Target, a histidine kinase from Burkholderia (possibly one domain of it): MKSCRHSSRRSARGSAMRCPMRKQRFSWRWSAVERTRPLSGNVHVRGAGNSAARIRMRTTKVIEETIIGNRSHVTEAPCDDPAQAIAAVERLNGRDRSTVALDANDATVMTIGGGHDGRYVVFIASEIDAALLNLTTPEAPADDVIELVTGGQRGSYSARQCVDRATATQAAAYFVSTGGADPRLCWQPG

Starting design, a 63-residue minibinder: MAPKNALIRYEGKRYALIPNLEGNASVLPLDPDDSDSILARYRFRYEITEDGEIILEPVEELE

Here is the predicted structure of the unmutated complex.
């Protein structure tokens, strides 16, 4: 790669090397999958118990973001115990720690942002079937707007798209245990 | 143009998006490595088209 060519450039300025400001747009097409299917195989086994433990060989990781300086630093660790997920949510402070994710089998991810004043955005997205579920508070007033910090960035969010700490930790614990959305909570497809 | 949370891939790596009502998006890298991904270096304006396409436009470079 040391080849250089000879070219007559009239470049007058700018020999200072730097990363150019990027003006490009990034776009993704999102297709919503309408159905969530319980993962229940074709065979119904009465008598529960022993085999359930083996079927639950789920690999879950907790991914925690810390903003240091002006950069995102992300770490991951195994997360097999729901208490670890609860602790990770409770470490969110809406300042240098404002986003955490739980990643099941590198395919289904719960993302949790916020933590200041006990408010959170929570959603589950799966790459396998492009499903997306947003955790909501349907009883919040439709016009109510709250401020959160997520990803180290302050922003406004509909109160209906946010949940409190008890709800966020319940969702996180259920997700670690099952890989899915807690059916006792209010999920809206995205 | 209602904001829409998303999980996206860019150059083989995964990111979670959390857009806000101001039209910007927070971007969380989901793969902890040392690469200097462009999505981790900028703040982004967020737009969703009528077809559901998410567009991110960088508006501020992080260090």
């Amino acid at each position: 790669m040391k080849s250089c060519r000879h070219s007559s450039r009239r470049s007058a300025r700018g020999s200072a090397m730097r990363c150019p400001m990027r003006k490009q747009r990034f776009s993704w097409r999102w297709s919503a999958v309408e159905r969530t299917r319980p993962l229940s195989g074709n065979v119904h086994v009465r008598g529960a118990g022993n085999s359930a433990a083996r079927i639950r060989m789920r690999t879950t990781k907790v991914i925690e973001e810390t903003i240091i300086g002006n950069r995102s630093h992300v770490t991951e660790a195994p997360c097999d115990d729901p208490a670890q997920a609860i602790a990770a949510v409770e470490r969110l402070n809406g300042r240098d720690r404002s986003t955490v994710a739980l990643d099941a089998n590198d395919a289904t991810v719960m993302t949790i942002g916020g933590g200041h004043d006990g408010r959170y955005v929570v959603f589950i997205a799966s790459e396998i079937d492009a499903a997306l579920l947003n955790l909501t508070t349907p009883e919040a007033p439709a016009d109510d707007v709250i401020e959160l910090v997520t990803g180290g960035q302050r922003g406004s969010y509909s109160a209906r798209q946010c949940v409190d700490r008890a709800t966020a930790t319940q969702a996180a614990a259920y997700f670690v245990s099952t890989g899915g959305a807690d059916p006792r909570l209010c999920w809206q497809p995205g | 143009m209602a904001p829409k949370n998303a999980l996206i891939r860019y150059e083989g790596k995964r990111y979670a998006l959390i857009p806000n009502l101001e039209g910007n998006a927070s971007v969380l890298p989901l793969d902890p490595d040392d690469s200097d991904s462009i999505l981790a270096r900028y703040r982004f304006r967020y737009e969703i088209t009528e077809d559901g396409e998410i567009i991110l436009e960088p508006v501020e470079e992080l260090e």

The site consists mostly of target strands, with exposed side chains such as Thr111, Phe123 and Tyr157, bordered by loops carrying Phe26 and Glu127. Every structure and outcome here comes from computation, not measurement.

## Design 1

What happens to binding in the Ser26Leu variant?

Prediction: It likely falls sharply. Binder Ser26, on strand 3, hydrogen-bonds to the side chain and backbone of target Thr150. Leucine is bulkier and has no hydroxyl, which may explain why no reliable binding mode emerges.

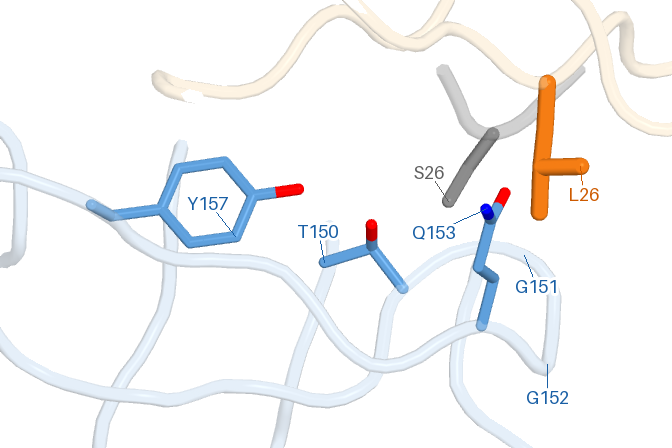
Ser26Leu near target Thr150 and Tyr157, with the old side chain gray, the new one orange and target residues blue. Each close-up shows one of several predicted models, with close polar atoms joined by dashes; the text follows the consensus of the predictions, so the two can differ.

## Design 2

Is the Ile48Lys variant worse at binding than the running best?

Prediction: Yes, worse. Neither side chain at this strand 5 position keeps in touch with the target, so contacts do not explain the decline.

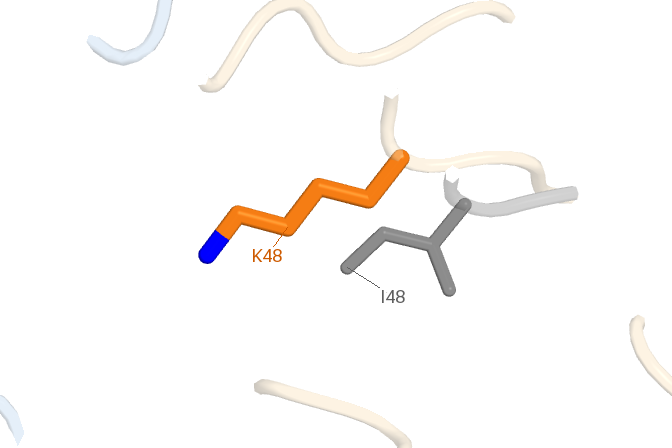
Ile48Lys, with no target residue close enough to draw.

## Design 3

Evaluate the effect of Arg43Phe on the binder's affinity.

Prediction: No discernible effect. Both side chains rest against target Gln153, suggesting that this strand 5 contact needs no positive charge. The starting design remains the running best.

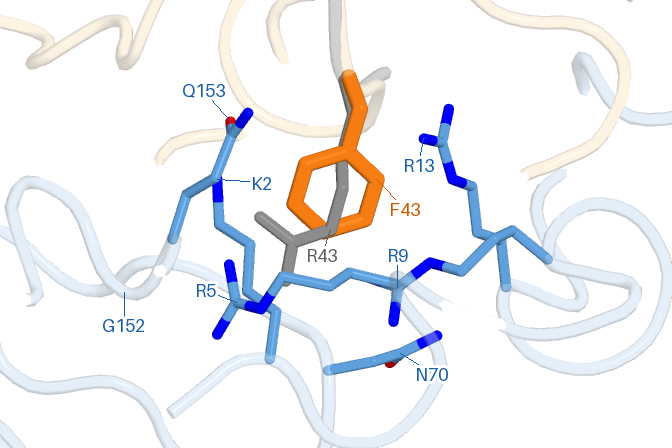
Arg43Phe near target Gly152 and Gln153.

## Design 4

If you tried Asn5Trp/Ile8Phe/Ile38Gln, what would you anticipate for binding?

Prediction: A decline. In the binder's first loop, Trp5 reaches target Val121 but gives up asparagine's hydrogen bond to target Asn134. Phe8 keeps isoleucine's contact with target Trp28, while polar Gln38 loses the one with target Phe26. No substitution can be singled out.

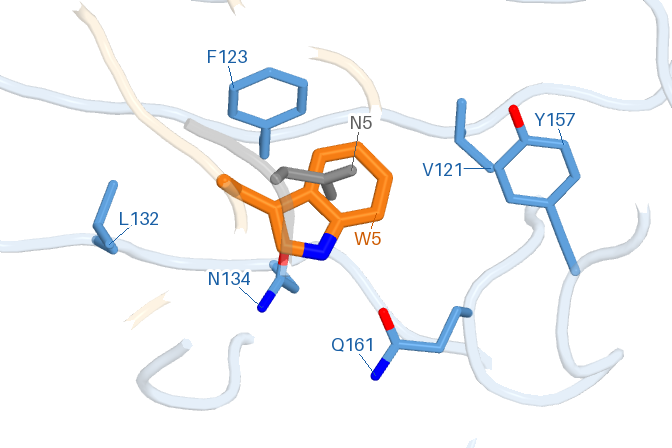
Asn5Trp near target Val121, Phe123 and Asn134.

## Design 5

How does binding respond to Arg9Trp/Leu39Phe/Tyr42Thr?

Prediction: It likely goes down. On strand 1, Trp9 hydrogen-bonds to target Glu127 but cannot replace arginine's salt bridge. Phe39 keeps target Trp28 and loses Phe26, while position 42 stays peripheral. The binder also moves, further obscuring the cause.

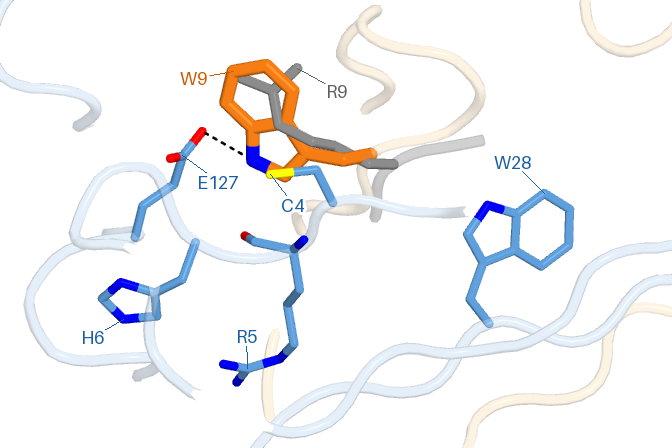
Arg9Trp near target Trp28 and Glu127.

## Design 6

Does Pro19Ser/Leu39Tyr/Ala40Val bind worse than the running best?

Prediction: No, it binds better. The binder repositions, and residue 39, on strand 4, leaves target Phe26 and Trp28 to pair with the backbone of target Ser72 and lie against Val74. Val40 gains contact with target Arg71, while position 19 still only grazes target Tyr157. Strand pairing plausibly helps, though the credit cannot be divided. All three substitutions carry forward.

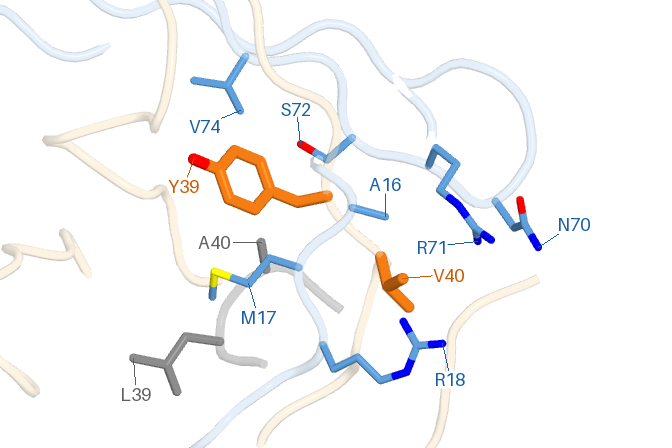
Leu39Tyr and Ala40Val near target Arg71, Ser72 and Val74, with the old binder overlaid on the new pose.

## Design 7

Assess the effect of Tyr10His/Arg14Leu/Ile54Gln on affinity.

Prediction: Affinity decreases greatly, with no dependable pose. Binder Tyr10 touches target Phe26, Arg14 on strand 2 forms salt bridges with target Asp103 and Asp106, and Ile54 is marginal. Losing those charge pairs is a plausible but unisolated cause.

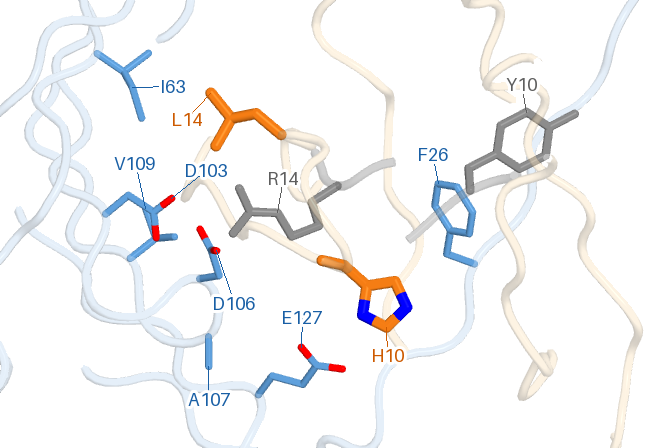
Arg14Leu and Tyr10His near target Phe26, Asp103 and Asp106.

## Design 8

What would you expect for binding if you tried Leu28Met?

Prediction: A decline. Binder Leu28, on strand 3, sits in a largely nonpolar patch including target Ile63, Val74 and Ala101. Methionine trades target Val74 for Glu64, and the pose changes. Branched leucine may fit better than a longer, flexible chain.

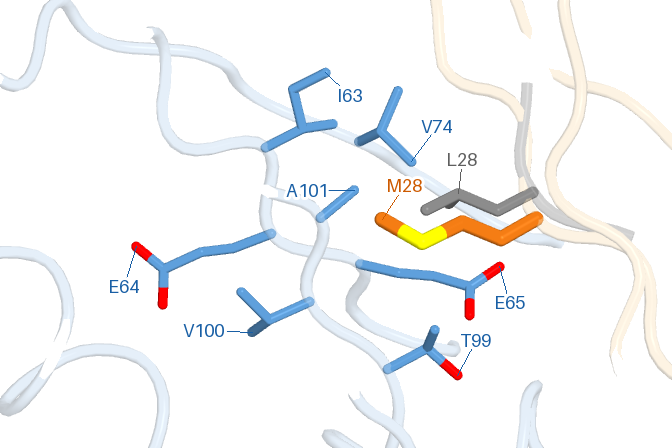
Leu28Met near target Ile63, Val74, Thr99 and Ala101.

## Design 9

What happens to binding with Ser35Ala?

Prediction: It likely goes up. Both residues at this loop position make the same backbone hydrogen bond with target Glu76, so the hydroxyl appears dispensable. A few contacts elsewhere disappear, leaving the gain unexplained. Ala35 joins the running best.

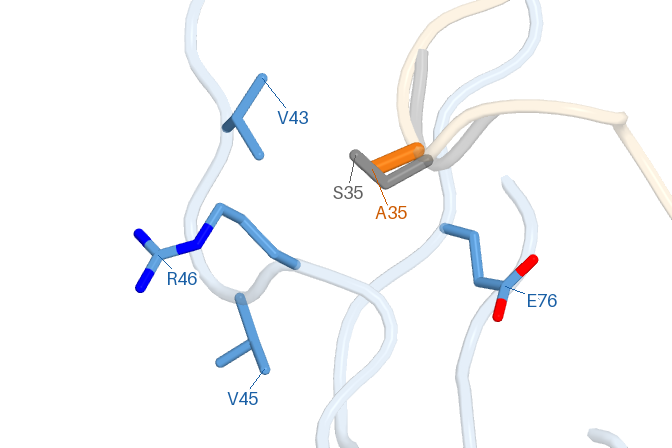
Ser35Ala near target Glu76, with the old binder overlaid on the new pose.

## Design 10

Is Arg14Tyr/Leu17Ile/Val27Asp a weaker binder than the running best?

Prediction: Yes, much weaker, with no credible pose. Tyrosine cannot reproduce Arg14's salt bridges to target Asp103 and Asp106. Binder Leu17 and Val27 scarcely reach the target, but changing them could disturb their strands, so the cause is uncertain.

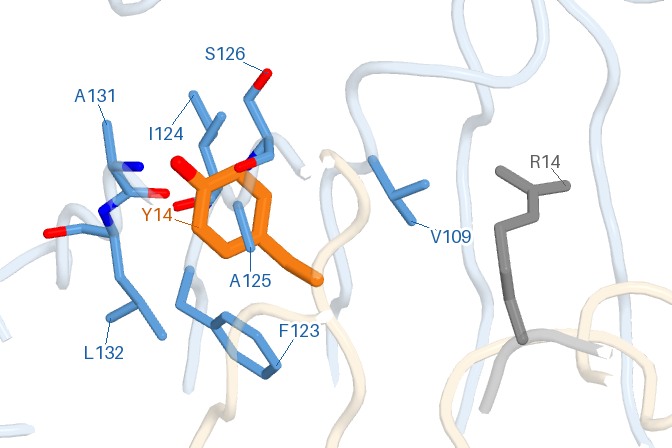
Arg14Tyr overlaid on the earlier pose, near target Val109, Phe123 and Ala125.

## Design 11

Evaluate the effect of Asn5Trp alone on affinity.

Prediction: Affinity decreases. Tryptophan keeps contact with target Phe123 and reaches Gln161, but the hydrogen bond to target Asn134 disappears and the binder shifts. As Design 4 hinted, a small polar partner seems to suit this spot better than added aromatic surface.

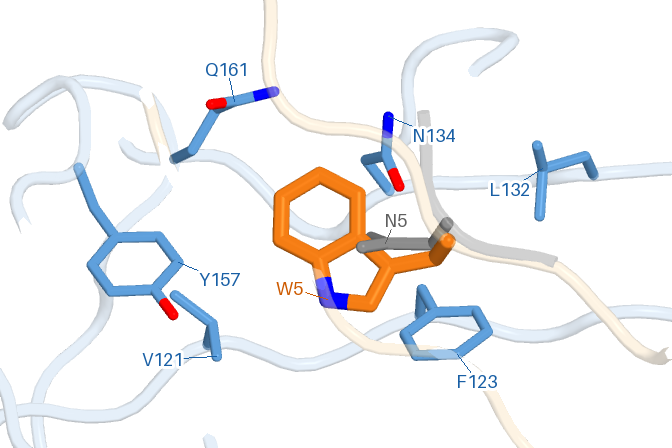
Asn5Trp near target Phe123, Asn134 and Gln161, with the old binder overlaid on the new pose.

## Design 12

If you tried Tyr42Phe/Arg43Asp/Leu56Glu, what would you anticipate for binding?

Prediction: A steep decline. In an altered pose, residue 42 loses its backbone hydrogen bond to target Gln153, and residue 43 leaves Gln153 for target Ser27. On strand 6, Glu56 puts a charge against target Phe26, where leucine offered nonpolar contact. Any of these could contribute.

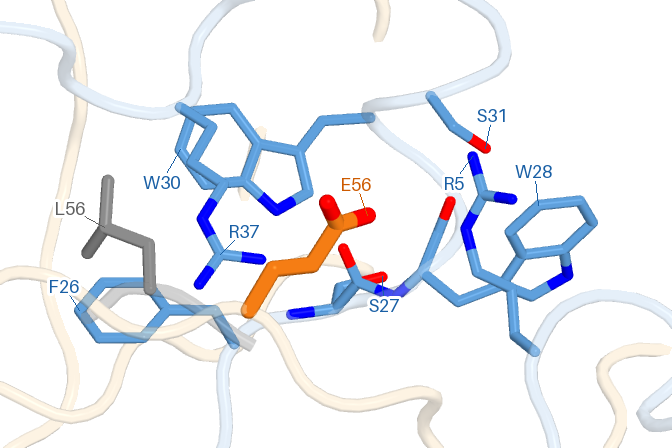
Leu56Glu near target Phe26 and Trp30, with the old binder overlaid on the new pose.

## Design 13

How does binding change with Ala35Ser/Tyr39Leu/Phe44Gln?

Prediction: It likely drops a long way. Binder residues 35 and 39 lose their backbone bonds to target Glu76 and Ser72, and the rings at 39 and 44 no longer meet target Trp30. Two substitutions undo earlier changes, but polar Gln44 may matter as much.

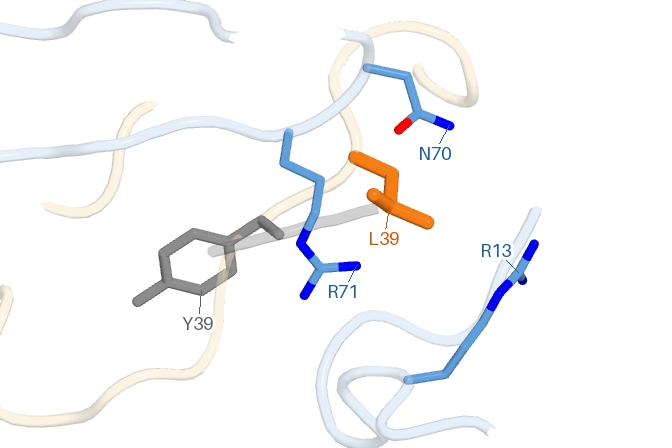
Tyr39Leu near target Asn70 and Arg71, with the old binder overlaid on the new pose.

## Design 14

Is the Glu22Gly variant worse at binding than the running best?

Prediction: Yes, worse. Binder Glu22 hydrogen-bonds to both the side chain and backbone of target Ser156. Glycine loses these bonds and may loosen the loop, which could account for the displaced pose.

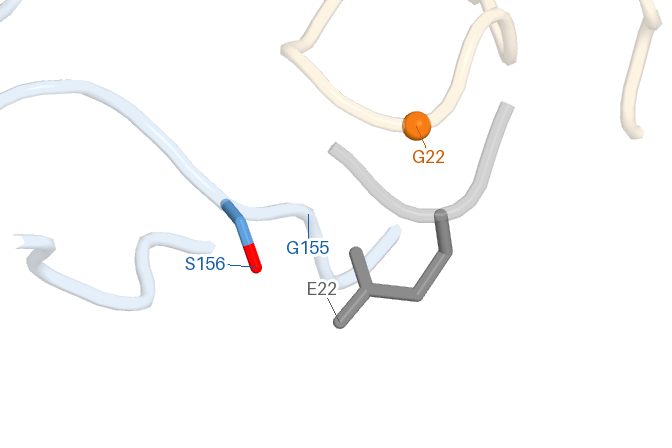
Glu22Gly near target Gly155 and Ser156.

## Design 15

Assess how Asp34Val/Asp36Glu/Arg41Pro affects affinity.

Prediction: Affinity decreases greatly. Binder Arg41 reaches from a loop to target Ile67 and Asn70 through Ser72, and hydrogen-bonds to the Gly152 backbone. Short, rigid proline merely brushes target Asn70. Glu36 also loses aspartate's contact with target Thr75, while position 34 was already marginal. Arg41 is the likeliest loss to matter, but is not tested alone.

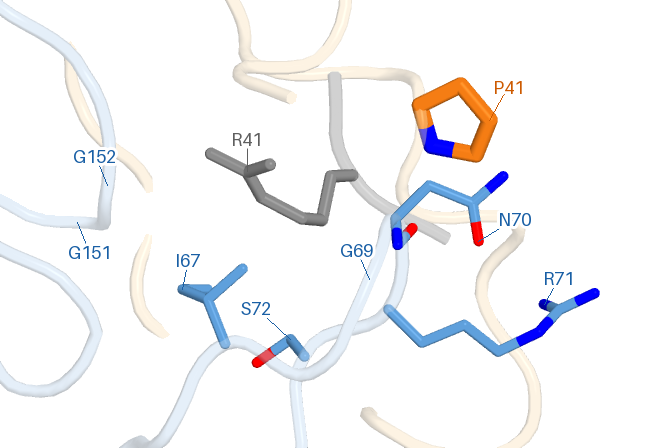
Arg41Pro near target Ile67, Asn70, Arg71 and Gly152.

## Design 16

What outcome for binding would you expect from Ser37Ile?

Prediction: A large decline. Binder Ser37, on strand 4, pairs with the backbone of target Val74. With isoleucine, that bond is gone and the binder moves, suggesting little room for a larger side chain.

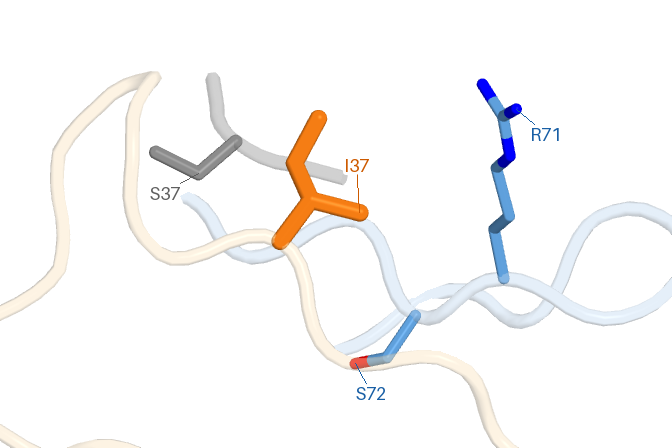
Ser37Ile near target Arg71 and Ser72, with the old binder overlaid on the new pose.

## Design 17

What happens to binding in the Ser37Tyr variant?

Prediction: It likely falls sharply. Tyrosine keeps the backbone bond to target Val74, yet the pose shifts and binder Ser26 loses its hydrogen bond to target Thr150. Bulk, rather than broken pairing alone, would explain both substitutions at position 37.

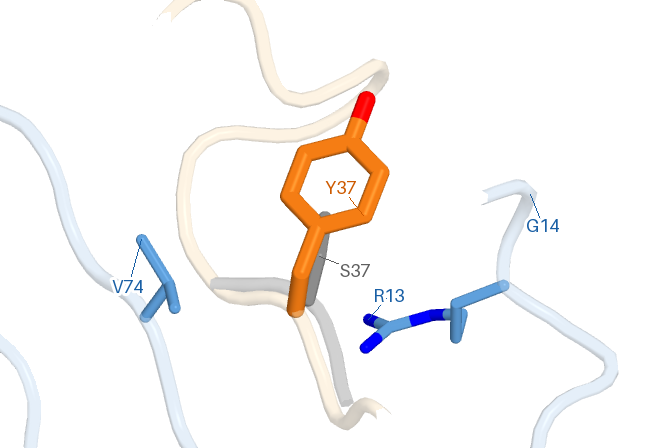
Ser37Tyr near target Val74, with the old binder overlaid on the new pose.

## Design 18

Does Ala16Tyr bind worse than the running best?

Prediction: Yes, far worse. Binder Ala16, on strand 2, lies against target Thr111. Tyrosine adds contact with target Phe123, but the binder shifts and loses hydrogen bonds to target Asn134 and Thr150. The ring probably wedges apart a close fit.

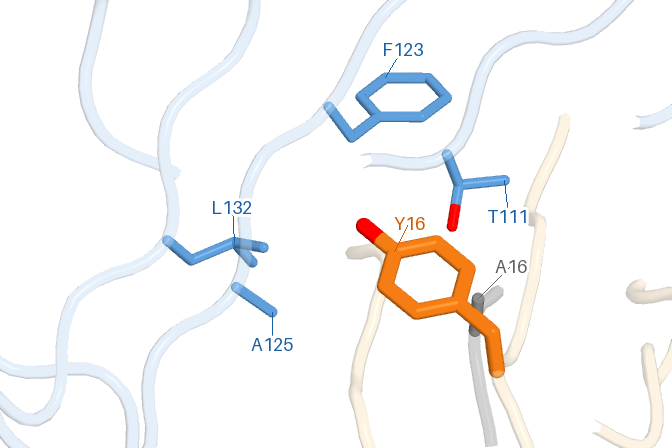
Ala16Tyr near target Thr111, Phe123 and Ala125.

## What this target wants

The best overall is Design 9, carrying Pro19Ser/Ser35Ala/Leu39Tyr/Ala40Val. It has a confidently modelled interface and is predicted to bind far better than the start.

Final sequence: MAPKNALIRYEGKRYALISNLEGNASVLPLDPDDADSIYVRYRFRYEITEDGEIILEPVEELE

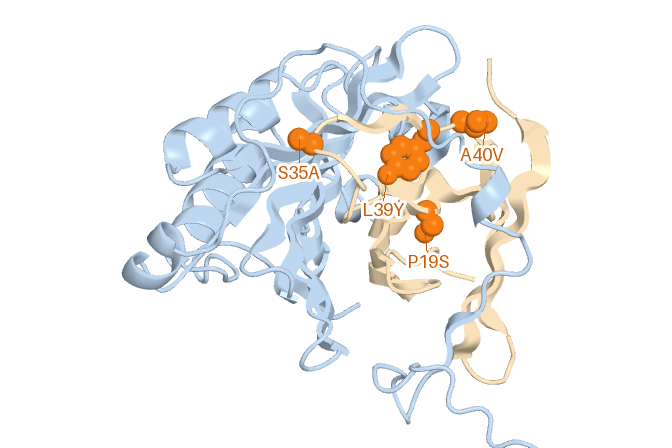
The final complex, with the target pale blue, the binder pale orange and side chains that differ from the start as orange spheres.

The predictions favor a binder whose residues 35, 37 and 39 pair with the target backbone at Glu76, Val74 and Ser72. Single substitutions support small side chains at binder positions 16, 35 and 37, and leucine at 28 in the patch around target Ile63. They also favor hydrogen-bonding side chains at binder Asn5, Glu22 and Ser26, facing target Asn134, Ser156 and Thr150. Binder position 43 tolerates phenylalanine, while Ile48 is worth keeping despite lacking steady contact.

Less certainly, because the evidence comes from combined substitutions, the predictions favor binder arginines at 9 and 14 for target Glu127, Asp103 and Asp106, and at 41 beside target Asn70. The same caution applies to aromatic rings at binder 39 and 44 against target Trp30, and to nonpolar Leu56 against target Phe26.

The modelled outcomes argue against bulk at binder positions 5, 16, 26 and 37, and against giving up hydrogen bonds or salt bridges for extra contact surface.